# Side-chain replacements in a minibinder against anaerobic nitrite reductase HBII

The target was anaerobic nitrite reductase HBII, from Pentapetalae.

Target sequence: MSTLEGRGFTEEQEALVVKSWSAMKPNAGELGLKFFLKIFEIAPSAQKLFSFLKDSNVPLERNPKLKSHAMSVFLMTCESAVQLRKAGKVTVRESSLKKLGASHFKHGVADEHFEVTKFALLETIKEAVPETWSPEMKNAWGEAYDKLVAAIKLEMKPSS

Starting binder sequence: PEELYSEYIDLFEKYPEFMIEIAFEGPIDEEEMEKIVKFVKEMDKKGIKDFDVDDFEKWLKENQ

Predicted complex (target, then binder):
């Protein structure tokens, strides 16, 4: 029997996200780096958004500032998605969403950047847990990410 | 940095809301991760569980 009929988020969708994140979390450092490298492969111009990369002669895959930042973003993104699934809503404080939204607005982040990031995230997860990856897991992560992005977009505006 | 990264990752398990908020602050290098880990260890030692980003920022000023 499918629990997906006539429902939005289900306990099965929550379990898919929670269990896969639990398996990936110990490797968040390497997965975070892979995540950002995929973003840059798809959209090389995105590197311009990260000032700490501008003067580096070190290859991206060996840049310690990229690795630490990428790990932190990957952890934040994935844990926010897990908390969203558990709570049924975005759980990040309004003040934090306003800061993040304002930063994205200031840097000129557009819809295509969020779509590149979504693709890179899903590919990273697919490669990290290939034996459990499924269309259902892809949808569960993708929907959580879309809700997080919607919350960020609501706060993308200039400071008054 | 592998031990630091492991400690940082473990904090997402123990204090997910605080860690999500901290990560929203922007680029986190290893030096900043060390400060975050140290702060949380001090809060644990004191038995303080309801700390937030504002508490961390105050702690940073006091522990220059």
């Amino acid at each position: 029997m499918s629990t997906l009929e006539g429902r939005g988020f289900t306990e099965e969708q929550e379990a898919l996200v929670v269990k896969s994140w639990s398996a990936m979390k110990p490797n968040a450092g390497e997965l975070g780096l892979k995540f950002f490298l995929k973003i840059f492969e798809i959209a090389p111009s995105a590197q311009k958004l990260f000032s700490f990369l501008k003067d580096s002669n070190v290859p991206l895959e060996r840049n310690p500032k990229l690795k630490s930042h990428a790990m932190s973003v990957f952890l934040m993104t994935c844990e926010s998605a897990v908390q969203l699934r558990k709570a049924g809503k975005v759980t990040v404080r309004e003040s934090s969403l306003k800061k993040l939204g304002a930063s994205h607005f200031k840097h000129g982040v557009a819809d295509e950047h969020f779509e590149v990031t979504k693709f890179a995230l899903l590919e990273t997860i697919k490669e990290a847990v290939p034996e459990t990856w499924s269309p259902e897991m892809k949808n569960a992560w993708g929907e959580a990410y879309d809700k997080l992005v919607a919350a960020i977009k609501l706060e993308m505006k200039p400071s008054s | 940095p592998e031990e630091l990264y492991s400690e940082y990752i473990d904090l997402f398990e123990k204090y997910p809301e605080f860690m999500i908020e901290i990560a929203f602050e922007g680029p986190i290098d290893e030096e900043e991760m060390e400060k975050i880990v140290k702060f949380v260890k001090e809060m644990d030692k004191k038995g303080i569980k309801d700390f937030d980003v504002d508490d961390f920022e105050k702690w940073l000023k006091e522990n220059q």

All structures and binding changes described here were computed predictions, not measurements.

## E21A and E25D

For this binder, E21A with E25D was predicted to hinder binding. In the binder's second helix, E21 had formed a salt bridge with target R93 and hydrogen bonds to that residue's backbone and to S96. Alanine, with no polar side chain, only grazed S96, whereas D25 preserved the salt bridge to target K99. The lost polar contacts were the likelier cause, although neither replacement was tried alone. The starting design remained the current lead.

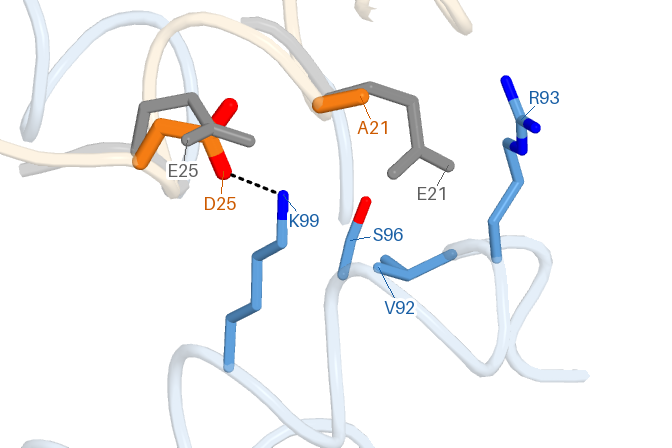
E21A and E25D near target R93, S96 and K99, with old side chains in gray, new ones in orange and target residues in blue. The close-ups each come from a single predicted structure, whose polar contacts are dashed; only those that persist from model to model count as bonds in the text.

## E13D and P27F

In the model, E13D with P27F appeared to improve binding greatly. D13, in the first helix, kept the salt bridge to target K25 and also settled against that lysine. In the loop after the second helix, P27 had rested on target F52 and H69, and phenylalanine reached K65 as well. A broad aromatic ring plausibly covered these rings and the lysine's hydrocarbon stem better than proline, though the two contributions could not be separated. This mutant became the current lead.

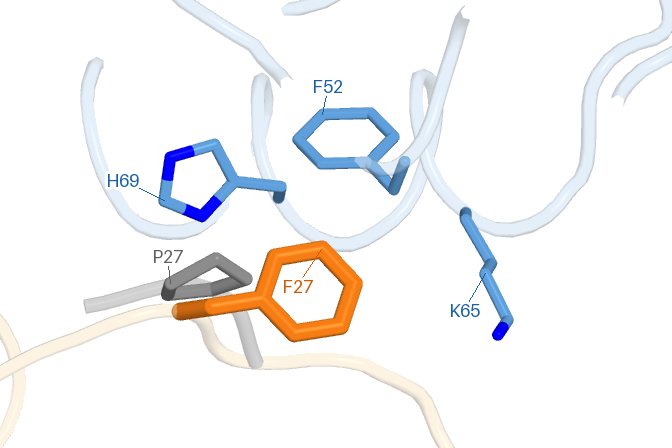
P27F beside target F52, K65 and H69.

## D29E and E30K

The takeaway for D29E with E30K was that predicted binding deteriorated. Binder residue 29, in the loop, only brushed target K65 and S68 before and after, and residue 30, in the third helix, barely reached S68. Nearby, however, binder F27 lost contact with K65 and the backbone of I28 lost its hydrogen bond to S68. The replacements may therefore have unsettled the loop indirectly, and neither was kept.

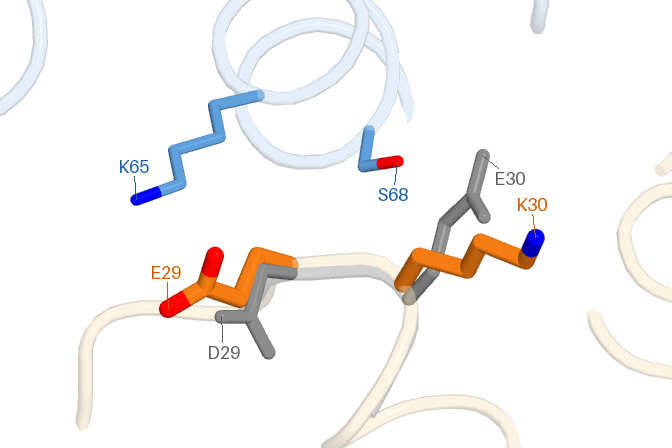
D29E and E30K near target K65 and S68.

## I28L

I28L was expected to weaken binding. Like isoleucine, leucine at this loop position lay against target S72 and made backbone hydrogen bonds with S68 and H69, but part of the bonding to H69 disappeared. Isoleucine branches closer to the main chain and restricts it more, which may have helped present the backbone to the target. I28 was retained.

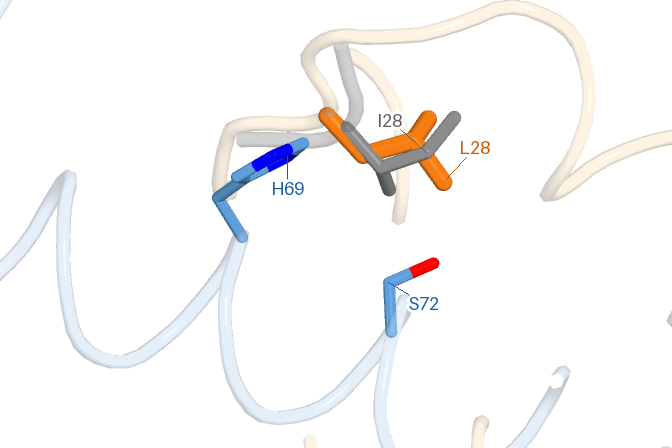
I28L next to target H69 and S72.

## F12L and E30T

With F12L and E30T, the mutant was modelled as a far poorer binder than the current lead. L12, in the first helix, still met target L75 and E79, and residue 30 remained at the margin of S68. Yet binder Y8 lost its hydrogen bond and packing with target S72, and I9 lost contact with target A28. The smaller leucine may have seated the helix differently, although an effect of E30T could not be excluded. Both were discarded.

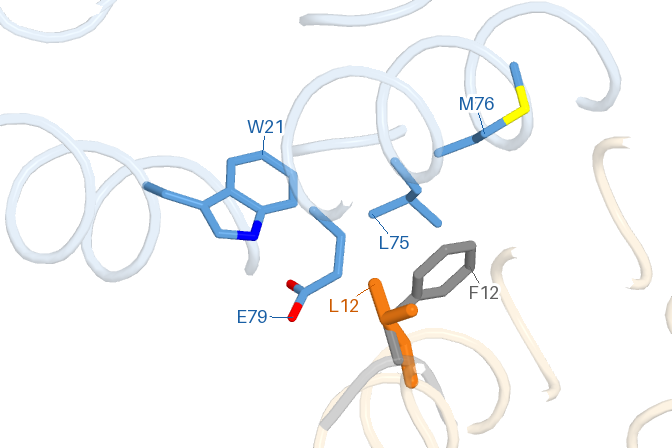
F12L among target W21, L75, M76 and E79.

## F27G

With F27G present, the binder's hold on the target was predicted to loosen sharply. The phenylalanine ring had spanned target F52, K65 and H69, while glycine scarcely reached H69. The neighboring backbone hydrogen bond from binder I28 to target S68 also vanished. Removing the side chain probably both uncovered a packing surface and made the loop more flexible. F27 stayed in the current lead.

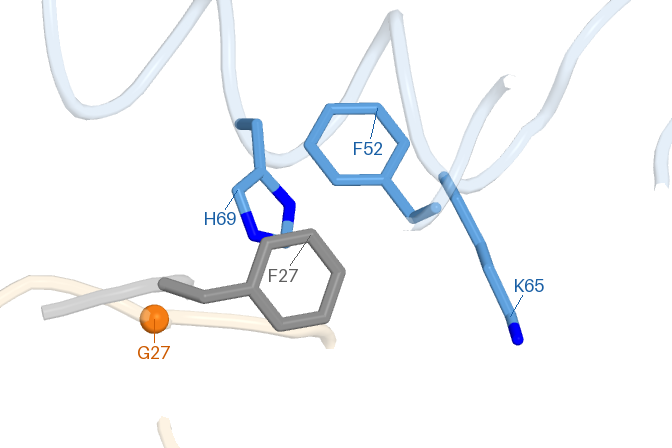
F27G with target F52, K65 and H69.

## Y8W and D52L

For this binder, Y8W with D52L was computed to hinder binding severely. Y8, in the first helix, had nestled against target S72 and L75 while hydrogen-bonding to S72. Tryptophan kept a hydrogen bond to S72 but leaned on M71 instead, and binder I28 lost its backbone-to-backbone bond with target H69. Binder loop residue 52 had no persistent target contact in either form. The larger ring may have fitted poorly, but the lost charge at 52 could also have mattered. Neither replacement was adopted.

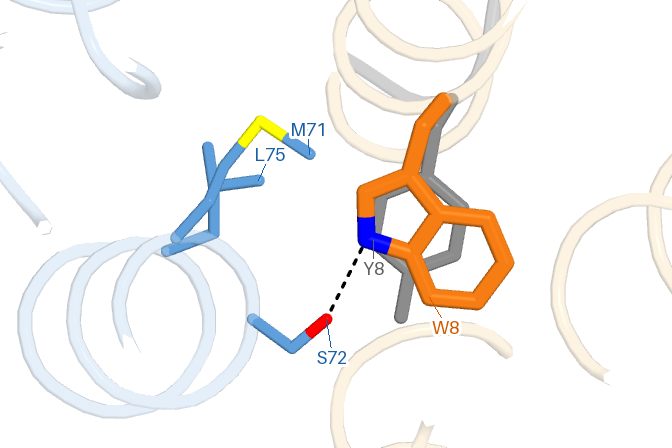
Y8W beside target M71, S72 and L75.

## S6Q and E21D

S6Q with E21D appeared to improve predicted binding. Residue 6, in the first helix, made no lasting contact with the target before or after. The shorter D21 kept the hydrogen bond to the backbone of target R93 and still lay against that residue, but gave up the salt bridge and the contact with V92. Elsewhere, binder F24 gained contact with target S96, and V53 with R93. These mixed changes did not clearly explain the gain. Both replacements entered the current lead.

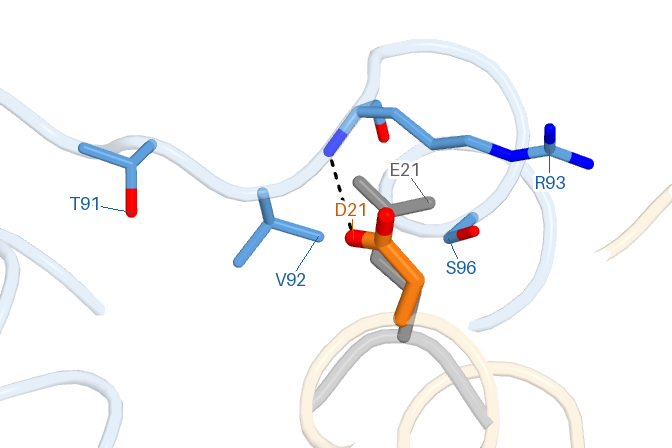
E21D near target T91, V92, R93 and S96.

## F12M

For F12M, the takeaway was a steep deterioration in predicted binding. Methionine touched target L75 and E79 just as phenylalanine had, but binder Y8 lost its hydrogen bond to S72, as it had in the mutant containing F12L. Contacts from the second helix to target Q83 and R93 also lapsed. This single replacement suggested that a rigid aromatic ring supported the surrounding interface in a way that a flexible hydrophobic chain could not. F12 was kept.

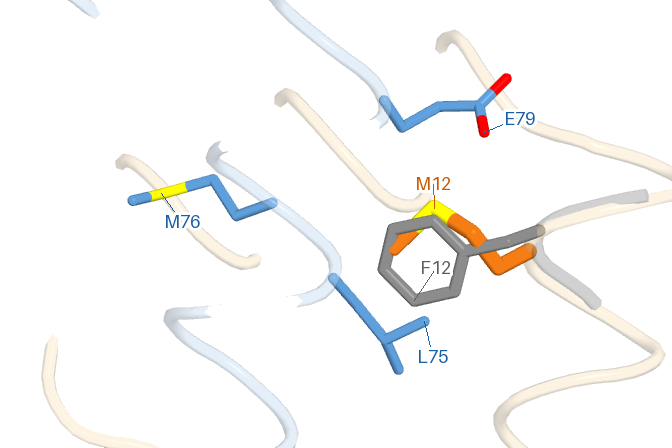
F12M against target L75, M76 and E79.

## F24M

F24M was expected to improve binding. From the second helix, both side chains reached into a largely hydrophobic patch formed by target M76, V92, S96, L97 and L100. With methionine, binder D21 gained contact with S96 and the I28 backbone bonded to S68, although E25 lost a salt bridge to target R93. Since residue 24 kept the same partners, the flexible chain may simply have conformed to them better than the ring. This mutant became the current lead.

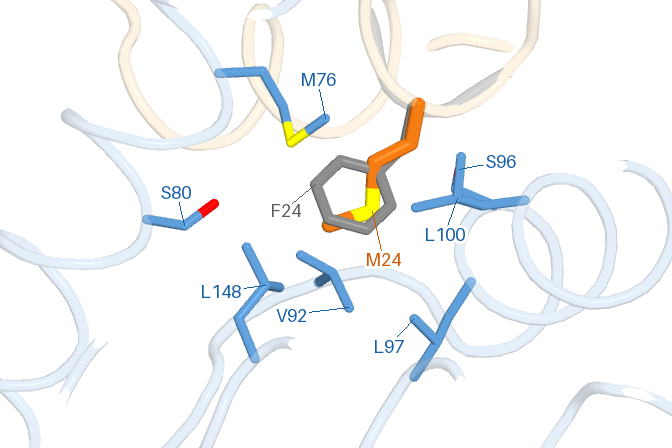
F24M among target M76, V92, S96, L97 and L100.

## Y5V

Y5V gave what was predicted to be a poorer binder than the current lead. Y5, early in the first helix, had covered target K67 and M71, but the short valine reached only M71. Binder E2 also lost its salt bridge to K67, and I28 lost backbone hydrogen bonds to S68 and H69. The long aromatic side chain probably helped hold the lysine and steady this edge of the interface. Y5 was retained.

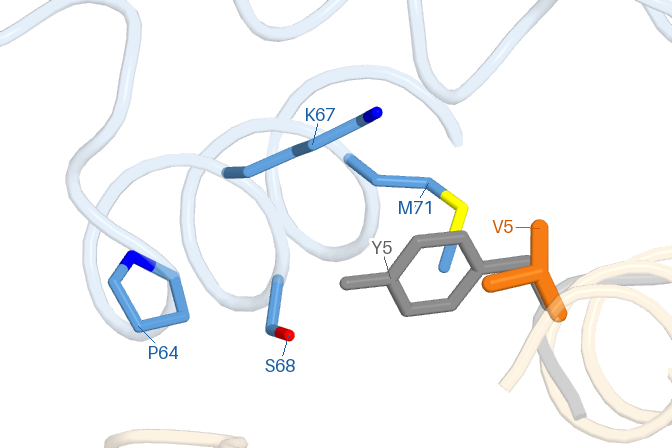
Y5V near target P64, K67, S68 and M71.

## D54L

With D54L present, the binder's predicted grip on the target held. In the fourth helix, D54 had formed a salt bridge with target R93, and leucine lay against the same arginine instead. Arginine offers a hydrocarbon stem as well as a charged tip, so one kind of contact may have compensated for the other. The current lead kept D54.

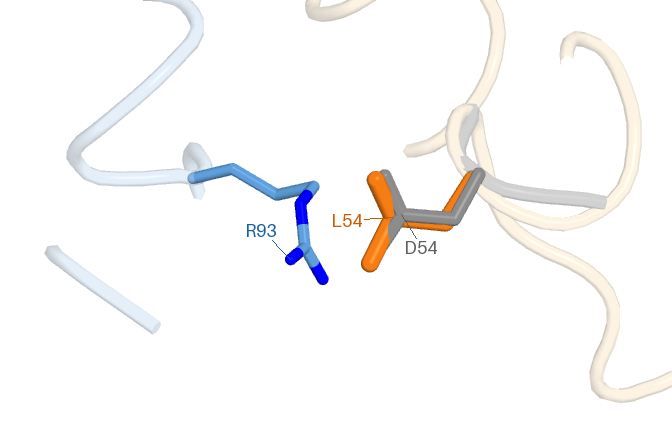
D54L beside target R93.

## F27Y

For this binder, F27Y was computed to be binding-neutral. Tyrosine preserved the loop's contacts with target F52 and H69, though not with K65, and its hydroxyl gained no hydrogen bond to the target. Set beside the glycine mutant, this suggested that an aromatic ring against F52 and H69 was the important feature. F27 remained in place.

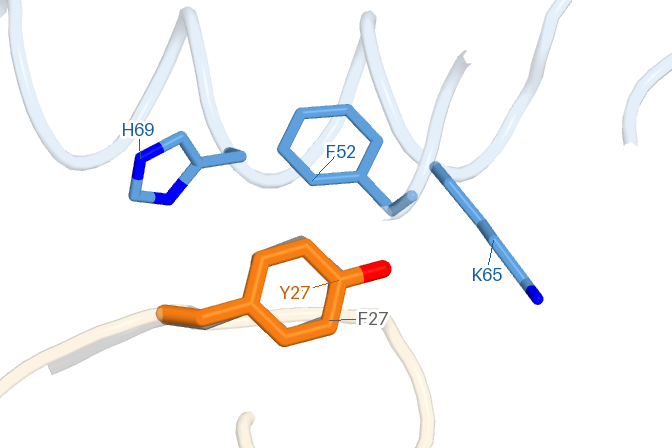
F27Y next to target F52, K65 and H69.

## I9Y and D13Y

I9Y with D13Y appeared to impair modelled binding greatly. I9, in the first helix, had fitted among target K25, A28, M71 and L75, whereas tyrosine touched only K25 and L75. One turn along, Y13 lay against K25 but could not reproduce aspartate's salt bridge. Poorer hydrophobic fit and lost charge pairing were both plausible causes, and their shares were unresolved. Neither replacement was carried forward.

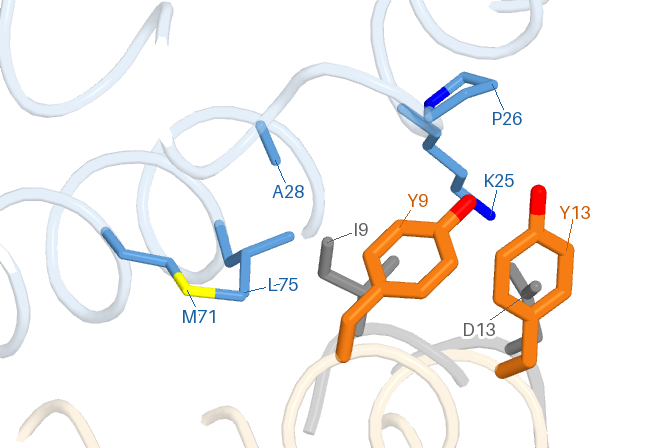
I9Y and D13Y near target K25, A28, M71 and L75.

## P16E and D29V

The takeaway for P16E with D29V was a large deterioration in computed binding. P16, at the start of the second helix, had rested on target E79, and glutamate put a negative charge beside that acid. Binder D13 also came close to E79. In the loop, V29 touched target K65 but lacked the salt bridge that D29 made in the current lead. The mutant thus introduced likely repulsion and removed an attraction, either of which could have been costly. It was set aside.

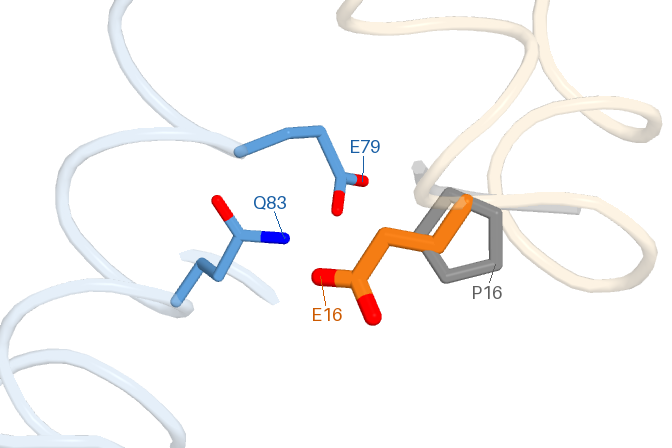
P16E beside target E79 and Q83.

## D21E

D21E was expected to leave binding about as it was. Glutamate kept the hydrogen bond to the backbone of target R93 and the contacts with R93 and S96, and it restored the salt bridge. That extra charge pair brought no evident benefit, perhaps because solvent-exposed salt bridges often contribute little. Either acid seemed to serve here, which cautioned against crediting the earlier gain to E21D alone. The current lead kept D21.

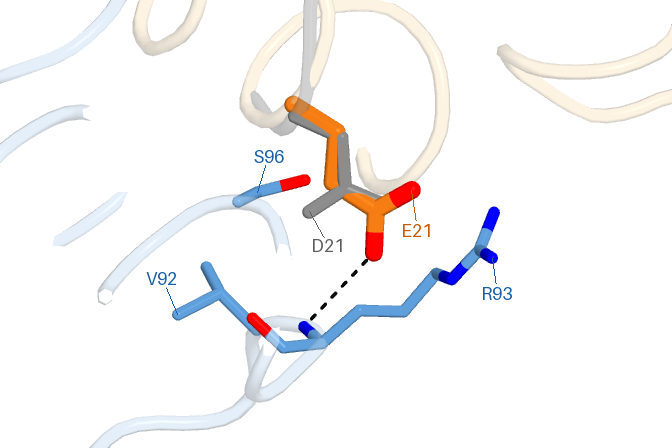
D21E near target V92, R93 and S96.

## F12M and E25I

F12M with E25I was predicted to make a far poorer binder than the current lead. M12 again met target L75 and E79, and again binder Y8 lost its hydrogen bond to S72. In the second helix, I25 still touched target S96 and K99 but forfeited glutamate's hydrogen bond and salt bridge to them. Because F12M alone had already caused a large predicted loss, the cost of E25I remained uncertain. Both replacements were dropped.

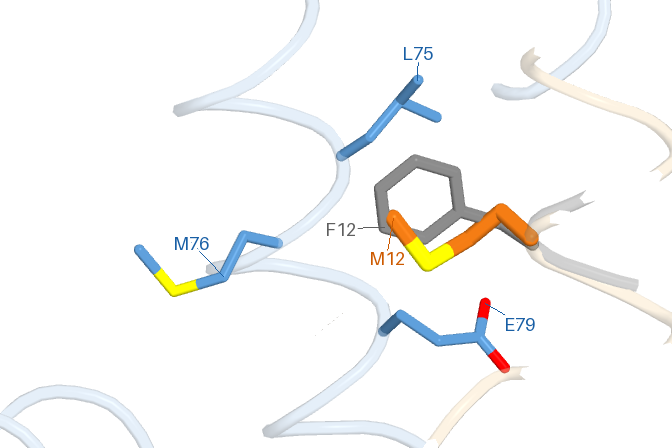
F12M with target L75, M76 and E79.

## The final design

The best design overall was the lead established by F24M, carrying S6Q, E13D, E21D, F24M and P27F. It was predicted to bind far better than the starting design, and its interface was modelled with confidence.

Final binder sequence: PEELYQEYIDLFDKYPEFMIDIAMEGFIDEEEMEKIVKFVKEMDKKGIKDFDVDDFEKWLKENQ

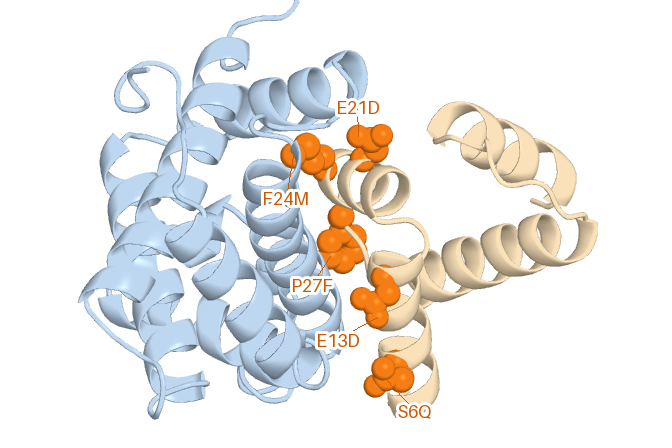
The whole final complex, with the target in pale blue, the binder in pale orange and side chains that differ from the start as orange spheres.

## What the target favored

The predictions favored closely fitted hydrophobic side chains along the target helix running from K65 to E79. The binder's first helix supplied Y5 over K67 and M71, Y8 at S72, I9 against M71 and L75, and F12 against L75 and E79. The binder's loop did best with phenylalanine or tyrosine at 27, facing target F52 and H69, and isoleucine at 28, whose backbone bonded to S68 and H69. At binder position 24, flexible methionine was preferred to phenylalanine for the patch around target M76, L97 and L100.

Around these contacts, the models favored acids facing the target's basic residues: binder D13 by K25, D29 by K65, E25 by K99, and either acid at 21 by the R93 backbone. Their individual worth was less certain, and the salt bridges from positions 21 and 54 each seemed dispensable.

The predictions argued against giving up the rings at binder positions 5, 12 and 27, or exchanging I28 for leucine. On the weaker evidence of paired replacements, they also disfavored bulkier rings at 8 and 9, alanine at 21 and a negative charge beside target E79.